# Binder mutations against a DUF4376 domain-containing protein

The target is a bacterial DUF4376 domain-containing protein.

Target sequence: MSHFLTLDGERIVGVVEADTIPGDGWIQFDGWPGWGARPSPRHAAFLIDSVLVWQDPRTLEQAKADRIADMRVARDAAIEGGFTWNSLPFDSDSTAQLRLVGLAVAAMADPLMEDKPWRLADNTWTTVNSSQALQVYTALGGHIEAMFAQFAAREAAINAATTIEEVEAITWEGT

Starting binder: MEKRIEVKEKDMTQEEFMKAAEELVKLARENGAELEVYMVDDTLIITLRDDEGNVLELRVTPREGDRVDVTARLVRR

The two are predicted to dock like this:
Amino acid sequence: MSHFLTLDGERIVGVVEADTIPGDGWIQFDGWPGWGARPSPRHAAFLIDSVLVWQDPRTLEQAKADRIADMRVARDAAIEGGFTWNSLPFDSDSTAQLRLVGLAVAAMADPLMEDKPWRLADNTWTTVNSSQALQVYTALGGHIEAMFAQFAAREAAINAATTIEEVEAITWEGT
Amino acid sequence: MEKRIEVKEKDMTQEEFMKAAEELVKLARENGAELEVYMVDDTLIITLRDDEGNVLELRVTPREGDRVDVTARLVRR
Repeated sequence: MSHFLTLDGERIVGVVEADTIPGDGWIQFDGWPGWGARPSPRHAAFLIDSVLVWQDPRTLEQAKADRIADMRVARDAAIEGGFTWNSLPFDSDSTAQLRLVGLAVAAMADPLMEDKPWRLADNTWTTVNSSQALQVYTALGGHIEAMFAQFAAREAAINAATTIEEVEAITWEGT
Repeated sequence: MEKRIEVKEKDMTQEEFMKAAEELVKLARENGAELEVYMVDDTLIITLRDDEGNVLELRVTPREGDRVDVTARLVRR
């Protein structure tokens, strides 16, 4: 039993264990360690000068673009993850944001609004007047701005990276 | 009897919408129009009704991130 490889350029795209060569375009390679030896899901197998090499096949620019996209997803999830005003927990999912927009519009239309009931993220209730409603909406805006600022910091760190390993080490939380 | 004019659907940020809404509230106040704000499911609805029976309806739905879709419909007498 031997291992046979098929290639697309230098990239290994097929591996079989067989007694005889499977056909034209296959080569024997007796040291195949199995796909489980892959350092990460992003690595591909290459045969370079008869040596097996595991490489991330992306360019640095591709890795940066992919990581920036990951940070954008994380930003949007954090925006929708809730915020605090006056030590109270508010929802900030897309529907909750629209409810807060509506609350702010109502507060602008009626400056004398009082005791407006509002359900919090923990399913308890509070009341707000027009001034407080506008403060809550301002706090939502601050939360969104903070998440966009964090995204800008992650984008800057990604763009400053010089290796794919450095790019992949950048996280939403900052490590 | 009634004539409905669908004005436009537009993608904008929440901040852009709030600036437009603030101007709309000022206009409604200056003209004595009645403003109502409510939710139906995940849609924010804002209506302005003047004393002649004209109604402007804004329907606001969520989009990605901080963006919204706004549909404006004017019903004239």

Every structure and outcome here comes from computer prediction rather than an assay.

## Alanine 21 to glutamate

This mutation is predicted to be highly unfavorable for binding. Ala21, in the binder's helix, only grazes target Val105, and with glutamate the complex has no reliable modelled arrangement. A charge is probably hard to bury beside that nonpolar residue.

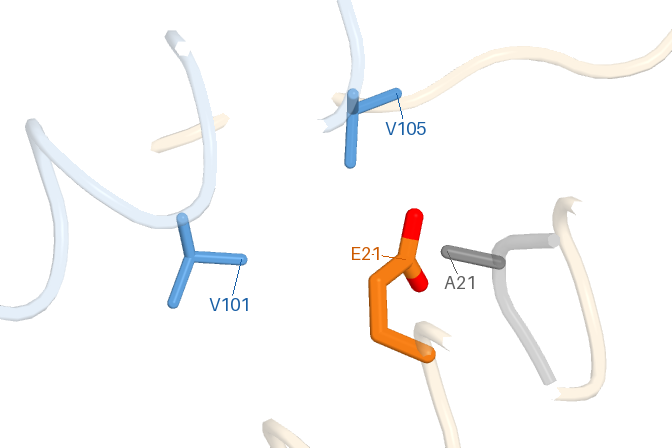
Alanine 21 to glutamate near target Val101 and Val105, with the old side chain gray, the new one orange and target residues blue. Only one of the repeated predictions is pictured each time, with dashes for its possible hydrogen bonds; some don't hold up in repeat predictions, and the text doesn't count them.

## Valine 25 to alanine, aspartate 41 to valine, aspartate 42 to serine, isoleucine 46 to valine

Together these greatly weaken predicted binding. Ala25 still reaches target Met108 and Ala109, and Val41 remains peripheral. However, Ser42 loses the aspartate's hydrogen bond to target Thr95, and the shorter Val46 loses steady contact with target Val105. Either loss could contribute.

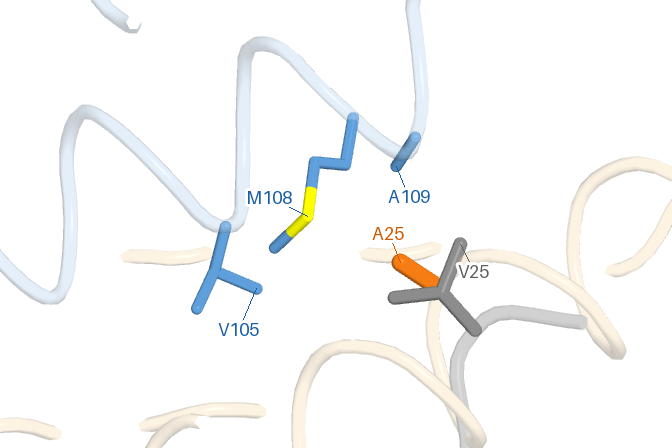
Valine 25 to alanine beside target Val105, Met108 and Ala109.

## Leucine 35 to histidine

Swapping in histidine is expected to leave a much weaker binder. Leu35, on the second strand, lightly brushes target Val105 and Ala109. Histidine sits more firmly against Ala109, but binder Val37 shifts from target Val105 to Ala106. The polar ring may fit this hydrophobic patch poorly.

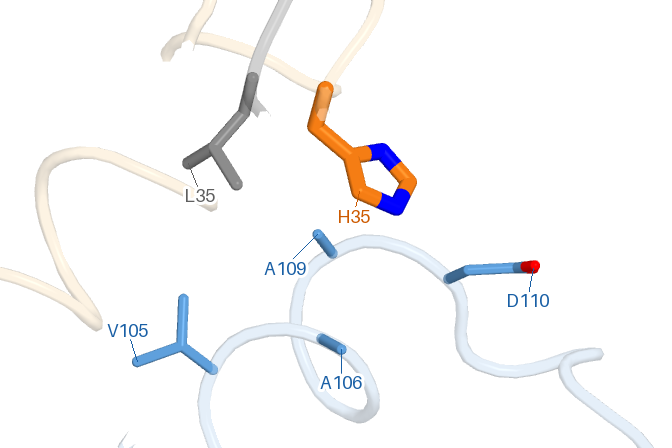
Leucine 35 to histidine near target Val105, Ala106 and Ala109.

## Glutamate 22 to isoleucine, arginine 29 to leucine, leucine 44 to valine, aspartate 66 to tryptophan

In silico, this variant's affinity falls far below the parent sequence's. Originally, Glu22 touches target Met108, Arg29 hydrogen-bonds to that residue's backbone, Leu44 covers target Val101 and Gly102, and Asp66 meets target Phe148. The variant cannot be placed with confidence, and no single mutation can be blamed.

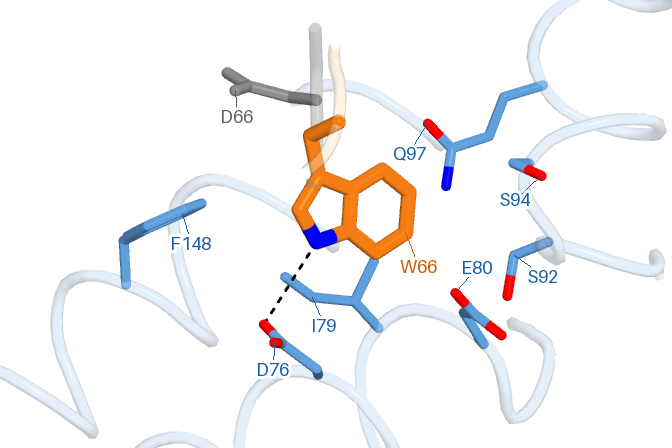
Aspartate 66 to tryptophan near target Ile79, Gln97 and Phe148.

## Valine 60 to leucine

The leucine variant shows better predicted binding and becomes the parent sequence. From the fourth strand, valine hardly reaches target Leu98, whereas leucine rests against it, plausibly filling a hydrophobic gap with its extra carbon. Binder Leu35 also gains contact with target Val105, and binder Asp66 with target Ile144.

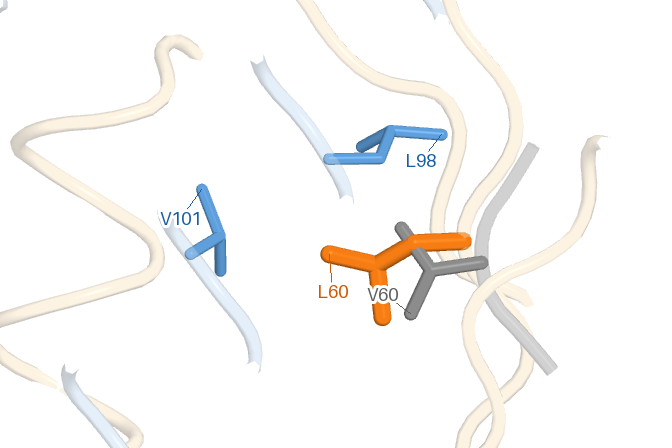
Valine 60 to leucine beside target Leu98 and Val101.

## Leucine 44 to lysine

Taken on its own, this mutation appears to strongly disfavor modelled binding. Leu44, on the third strand, nestles against target Leu98, Val101 and Gly102. Lysine yields no trustworthy complex, probably because this nonpolar surface offers nothing to offset its charge.

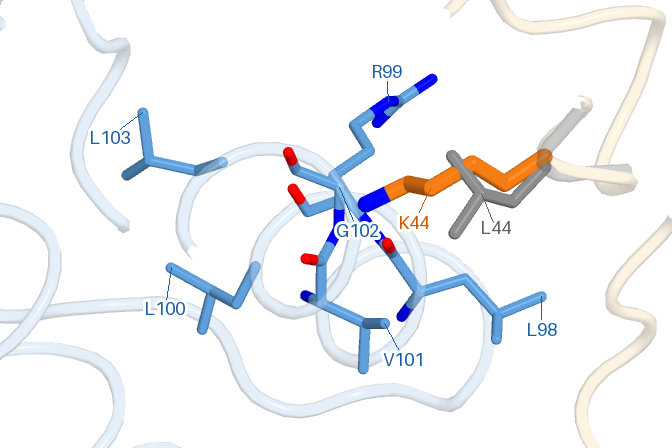
Leucine 44 to lysine, overlaid on the parent sequence's pose, near target Leu98, Val101 and Gly102.

## Phenylalanine 17 to histidine, aspartate 42 to asparagine, leucine 44 to isoleucine, leucine 60 to isoleucine

This combination is computed to be very unfavorable for binding. It alters Phe17 against target Val101, Asp42's hydrogen bond to target Thr95, and two leucines against target Leu98. Added polarity or changed branching could disturb that cluster, but without a dependable structure the cause stays open.

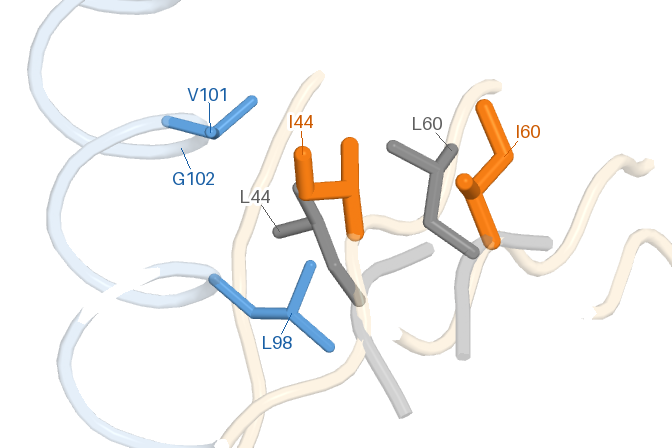
Leucines 44 and 60 to isoleucine, overlaid on the parent sequence's pose, near target Leu98, Val101 and Gly102.

## Aspartate 66 to asparagine

Asparagine leaves predicted binding essentially unchanged, so the parent sequence stays. Both residues lie against target Ile144 and Phe148, suggesting that this loop position does not need a negative charge.

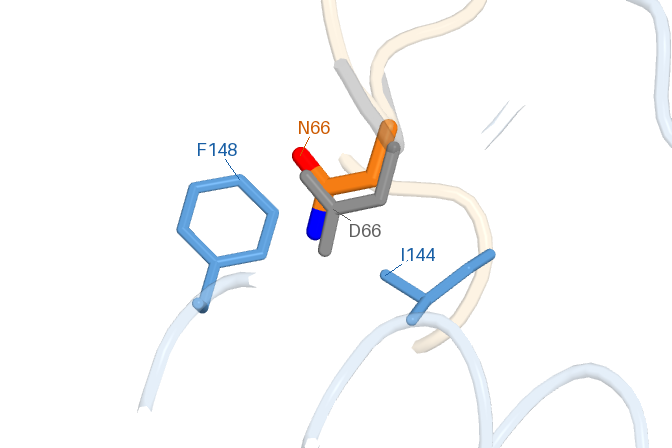
Aspartate 66 to asparagine beside target Ile144 and Phe148.

## Glycine 65 to proline

Swapping in proline should leave a roughly equal binder, by prediction. Glycine only skims target Asp76, Ile79 and Gln97, while proline settles against Asp76 and Ile79. The closer contact brings no clear gain, and the parent sequence keeps glycine.

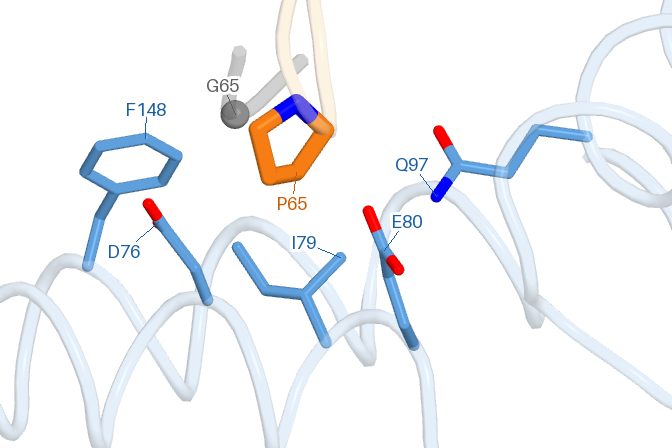
Glycine 65 to proline near target Asp76, Ile79 and Gln97.

## Glutamine 14 to leucine, glutamate 22 to lysine, proline 62 to methionine, glycine 65 to proline

Computed affinity improves over the parent sequence, and all four mutations carry forward. Leu14 trades glutamine's hydrogen bond to target Gln97 for packing, stays against target Val101, and has a backbone hydrogen bond with target Tyr137. Lys22 keeps the contact with target Met108. Met62 adds target Gln97 to the existing Ser94 and Leu98 contacts, and Pro65 meets target Asp76, Ile79 and Glu80.

Binder Asp66 also gains a backbone hydrogen bond with Gln97, so a closer fit around that target residue may explain the gain. Proline 65 was neutral alone, and the others are not tested separately.

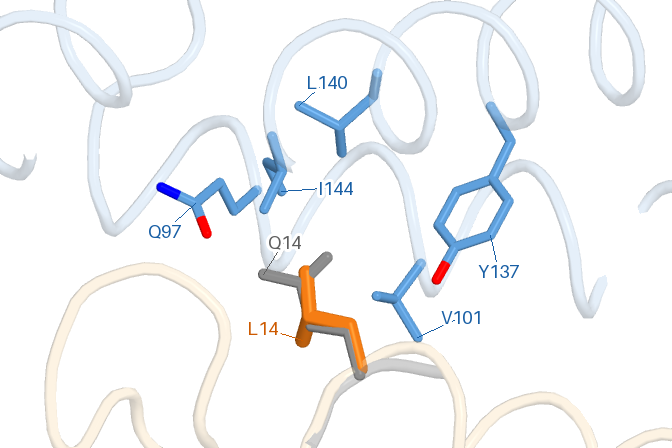
Glutamine 14 to leucine near target Gln97, Val101 and Tyr137.

## Lysine 22 to glutamine, arginine 29 to lysine, threonine 47 to valine, leucine 60 to valine

This variant shows poorer predicted binding. Gln22 still touches target Met108, Val60 still touches target Leu98, and position 47 stays off the interface. Lys29 keeps arginine's hydrogen bond to the target's Met108 backbone but not the one to Ala109. The backbone hydrogen bonds at binder Leu14 and Asp66 also disappear. Undoing the helpful leucine 60 may contribute.

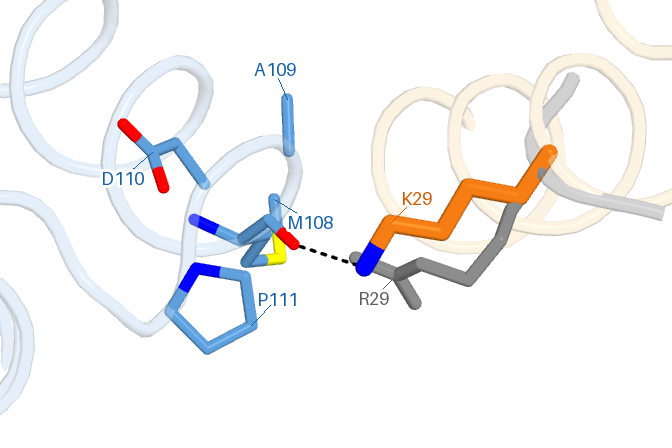
Arginine 29 to lysine beside target Met108 and Ala109.

## Proline 65 to lysine

On its own, lysine appears to disfavor binding in the model. It leaves proline's site on target Asp76, Ile79 and Glu80 for target Phe148, while binder Leu14 loses its contacts with target Gln97, Val101 and Tyr137. The long side chain may shift how the binder sits.

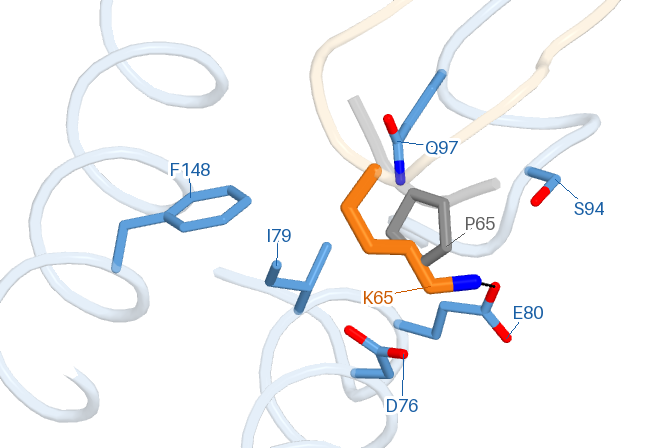
Proline 65 to lysine near target Asp76, Ile79, Glu80 and Phe148.

## Leucine 14 to phenylalanine, arginine 29 to leucine, leucine 60 to tyrosine, aspartate 66 to glutamate

These mutations are predicted to be strongly unfavorable for binding. Phe14 reaches further, to target Leu140 and Ile144, but binder Met18 comes off target Val101, Ala104 and Val105. Leu29 cannot make arginine's hydrogen bonds, Tyr60 only grazes target Leu98, and Glu66 lacks the backbone bond with target Gln97. The bulky rings may prop the surfaces apart, though neither is tested alone.

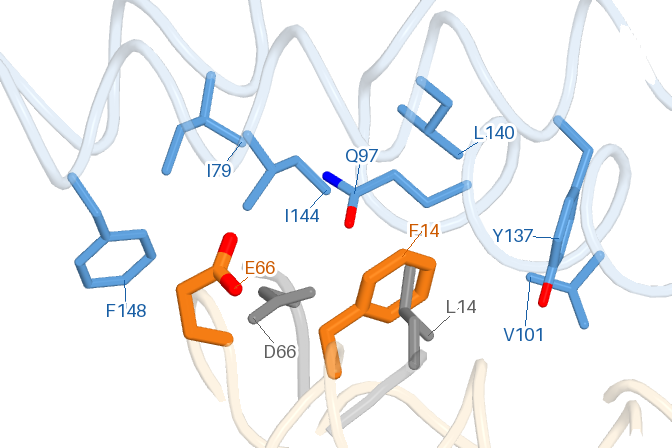
Leucine 14 to phenylalanine and aspartate 66 to glutamate, near target Gln97, Leu140, Ile144 and Phe148.

## Proline 65 to arginine

Arginine weakens predicted binding to the target. It forms a salt bridge with target Asp76, but approaches the like-charged target Arg75 and gives up proline's contacts with Ile79 and Glu80. Binder Leu14 loses the same contacts as with lysine, suggesting that long, basic side chains at 65 unsettle the wider interface.

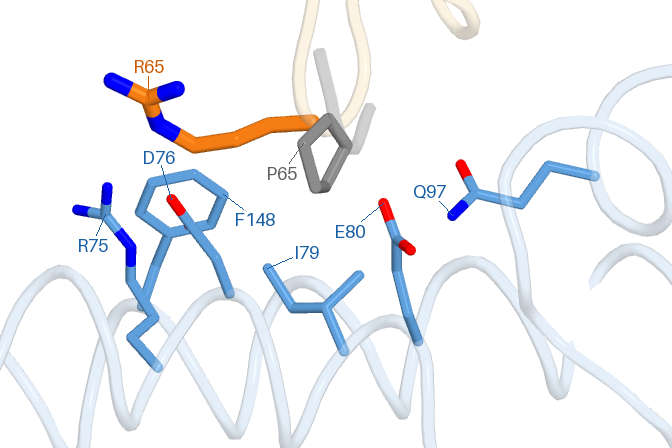
Proline 65 to arginine near target Arg75, Asp76, Ile79 and Glu80.

## Alanine 21 to leucine, valine 25 to leucine, leucine 35 to proline, leucine 44 to isoleucine

Swapping in these four is expected to leave a far weaker binder. Leu21 gains packing against target Val105 and Met108, while Leu25 and Ile44 keep their predecessors' partners. Pro35 loses target Val105, and binder Leu14 and Phe17 lose contacts too. Proline may distort the strand, or the larger helix residues may crowd the interface.

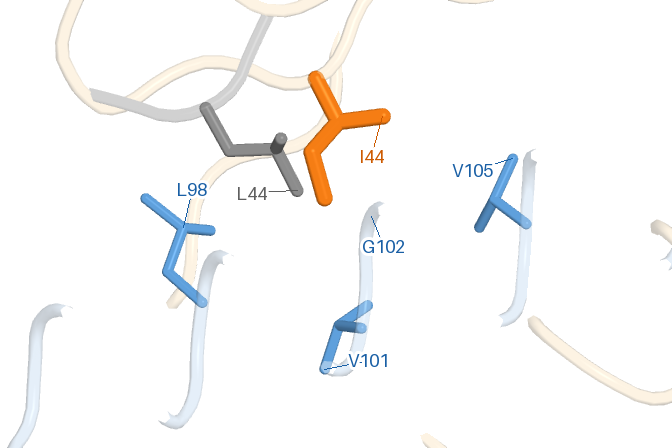
Leucine 44 to isoleucine beside target Leu98, Val101 and Gly102.

## What this target wants from a binder

The best design carries Leu14, Lys22, Leu60, Met62 and Pro65. It has a confidently modelled interface and far better predicted binding than the starting binder.

Final sequence: MEKRIEVKEKDMTLEEFMKAAKELVKLARENGAELEVYMVDDTLIITLRDDEGNVLELRLTMREPDRVDVTARLVRR

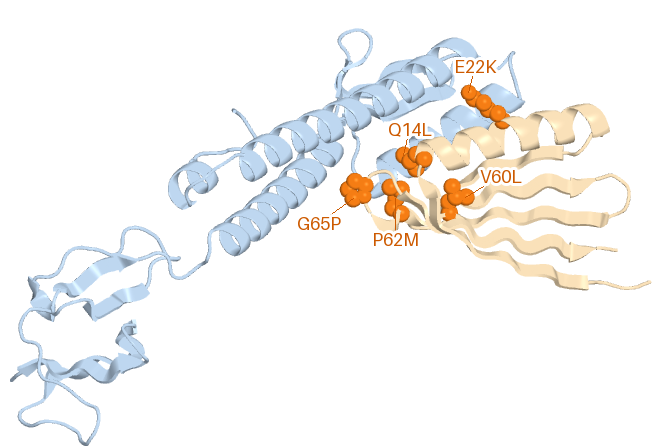
The final complex, with the target pale blue, the binder pale orange and side chains that differ from the start as orange spheres.

The predictions favor hydrophobic coverage of the target helix running through Leu98, Val101, Gly102, Val105, Met108 and Ala109. The binder supplies it with Leu14, Phe17, Met18 and Val25 on its helix, and Leu35, Val37, Met39, Leu44, Ile46, Leu60 and Met62 on its strands. Single mutations support leucine at 35, 44 and 60 most directly.

At the edges, the best model retains hydrogen bonds from binder Arg29 to the target's Met108 and Ala109 backbone, and from binder Asp42 to target Thr95, although neither residue is tested alone. The binder's loop appears to suit compact residues: proline or glycine at 65, and aspartate or asparagine at 66.

The predictions argue against charge at binder positions 21 and 44, histidine at 35, and long basic side chains at 65. An extra contact, even a salt bridge, does not seem to pay when the rest of the interface loosens.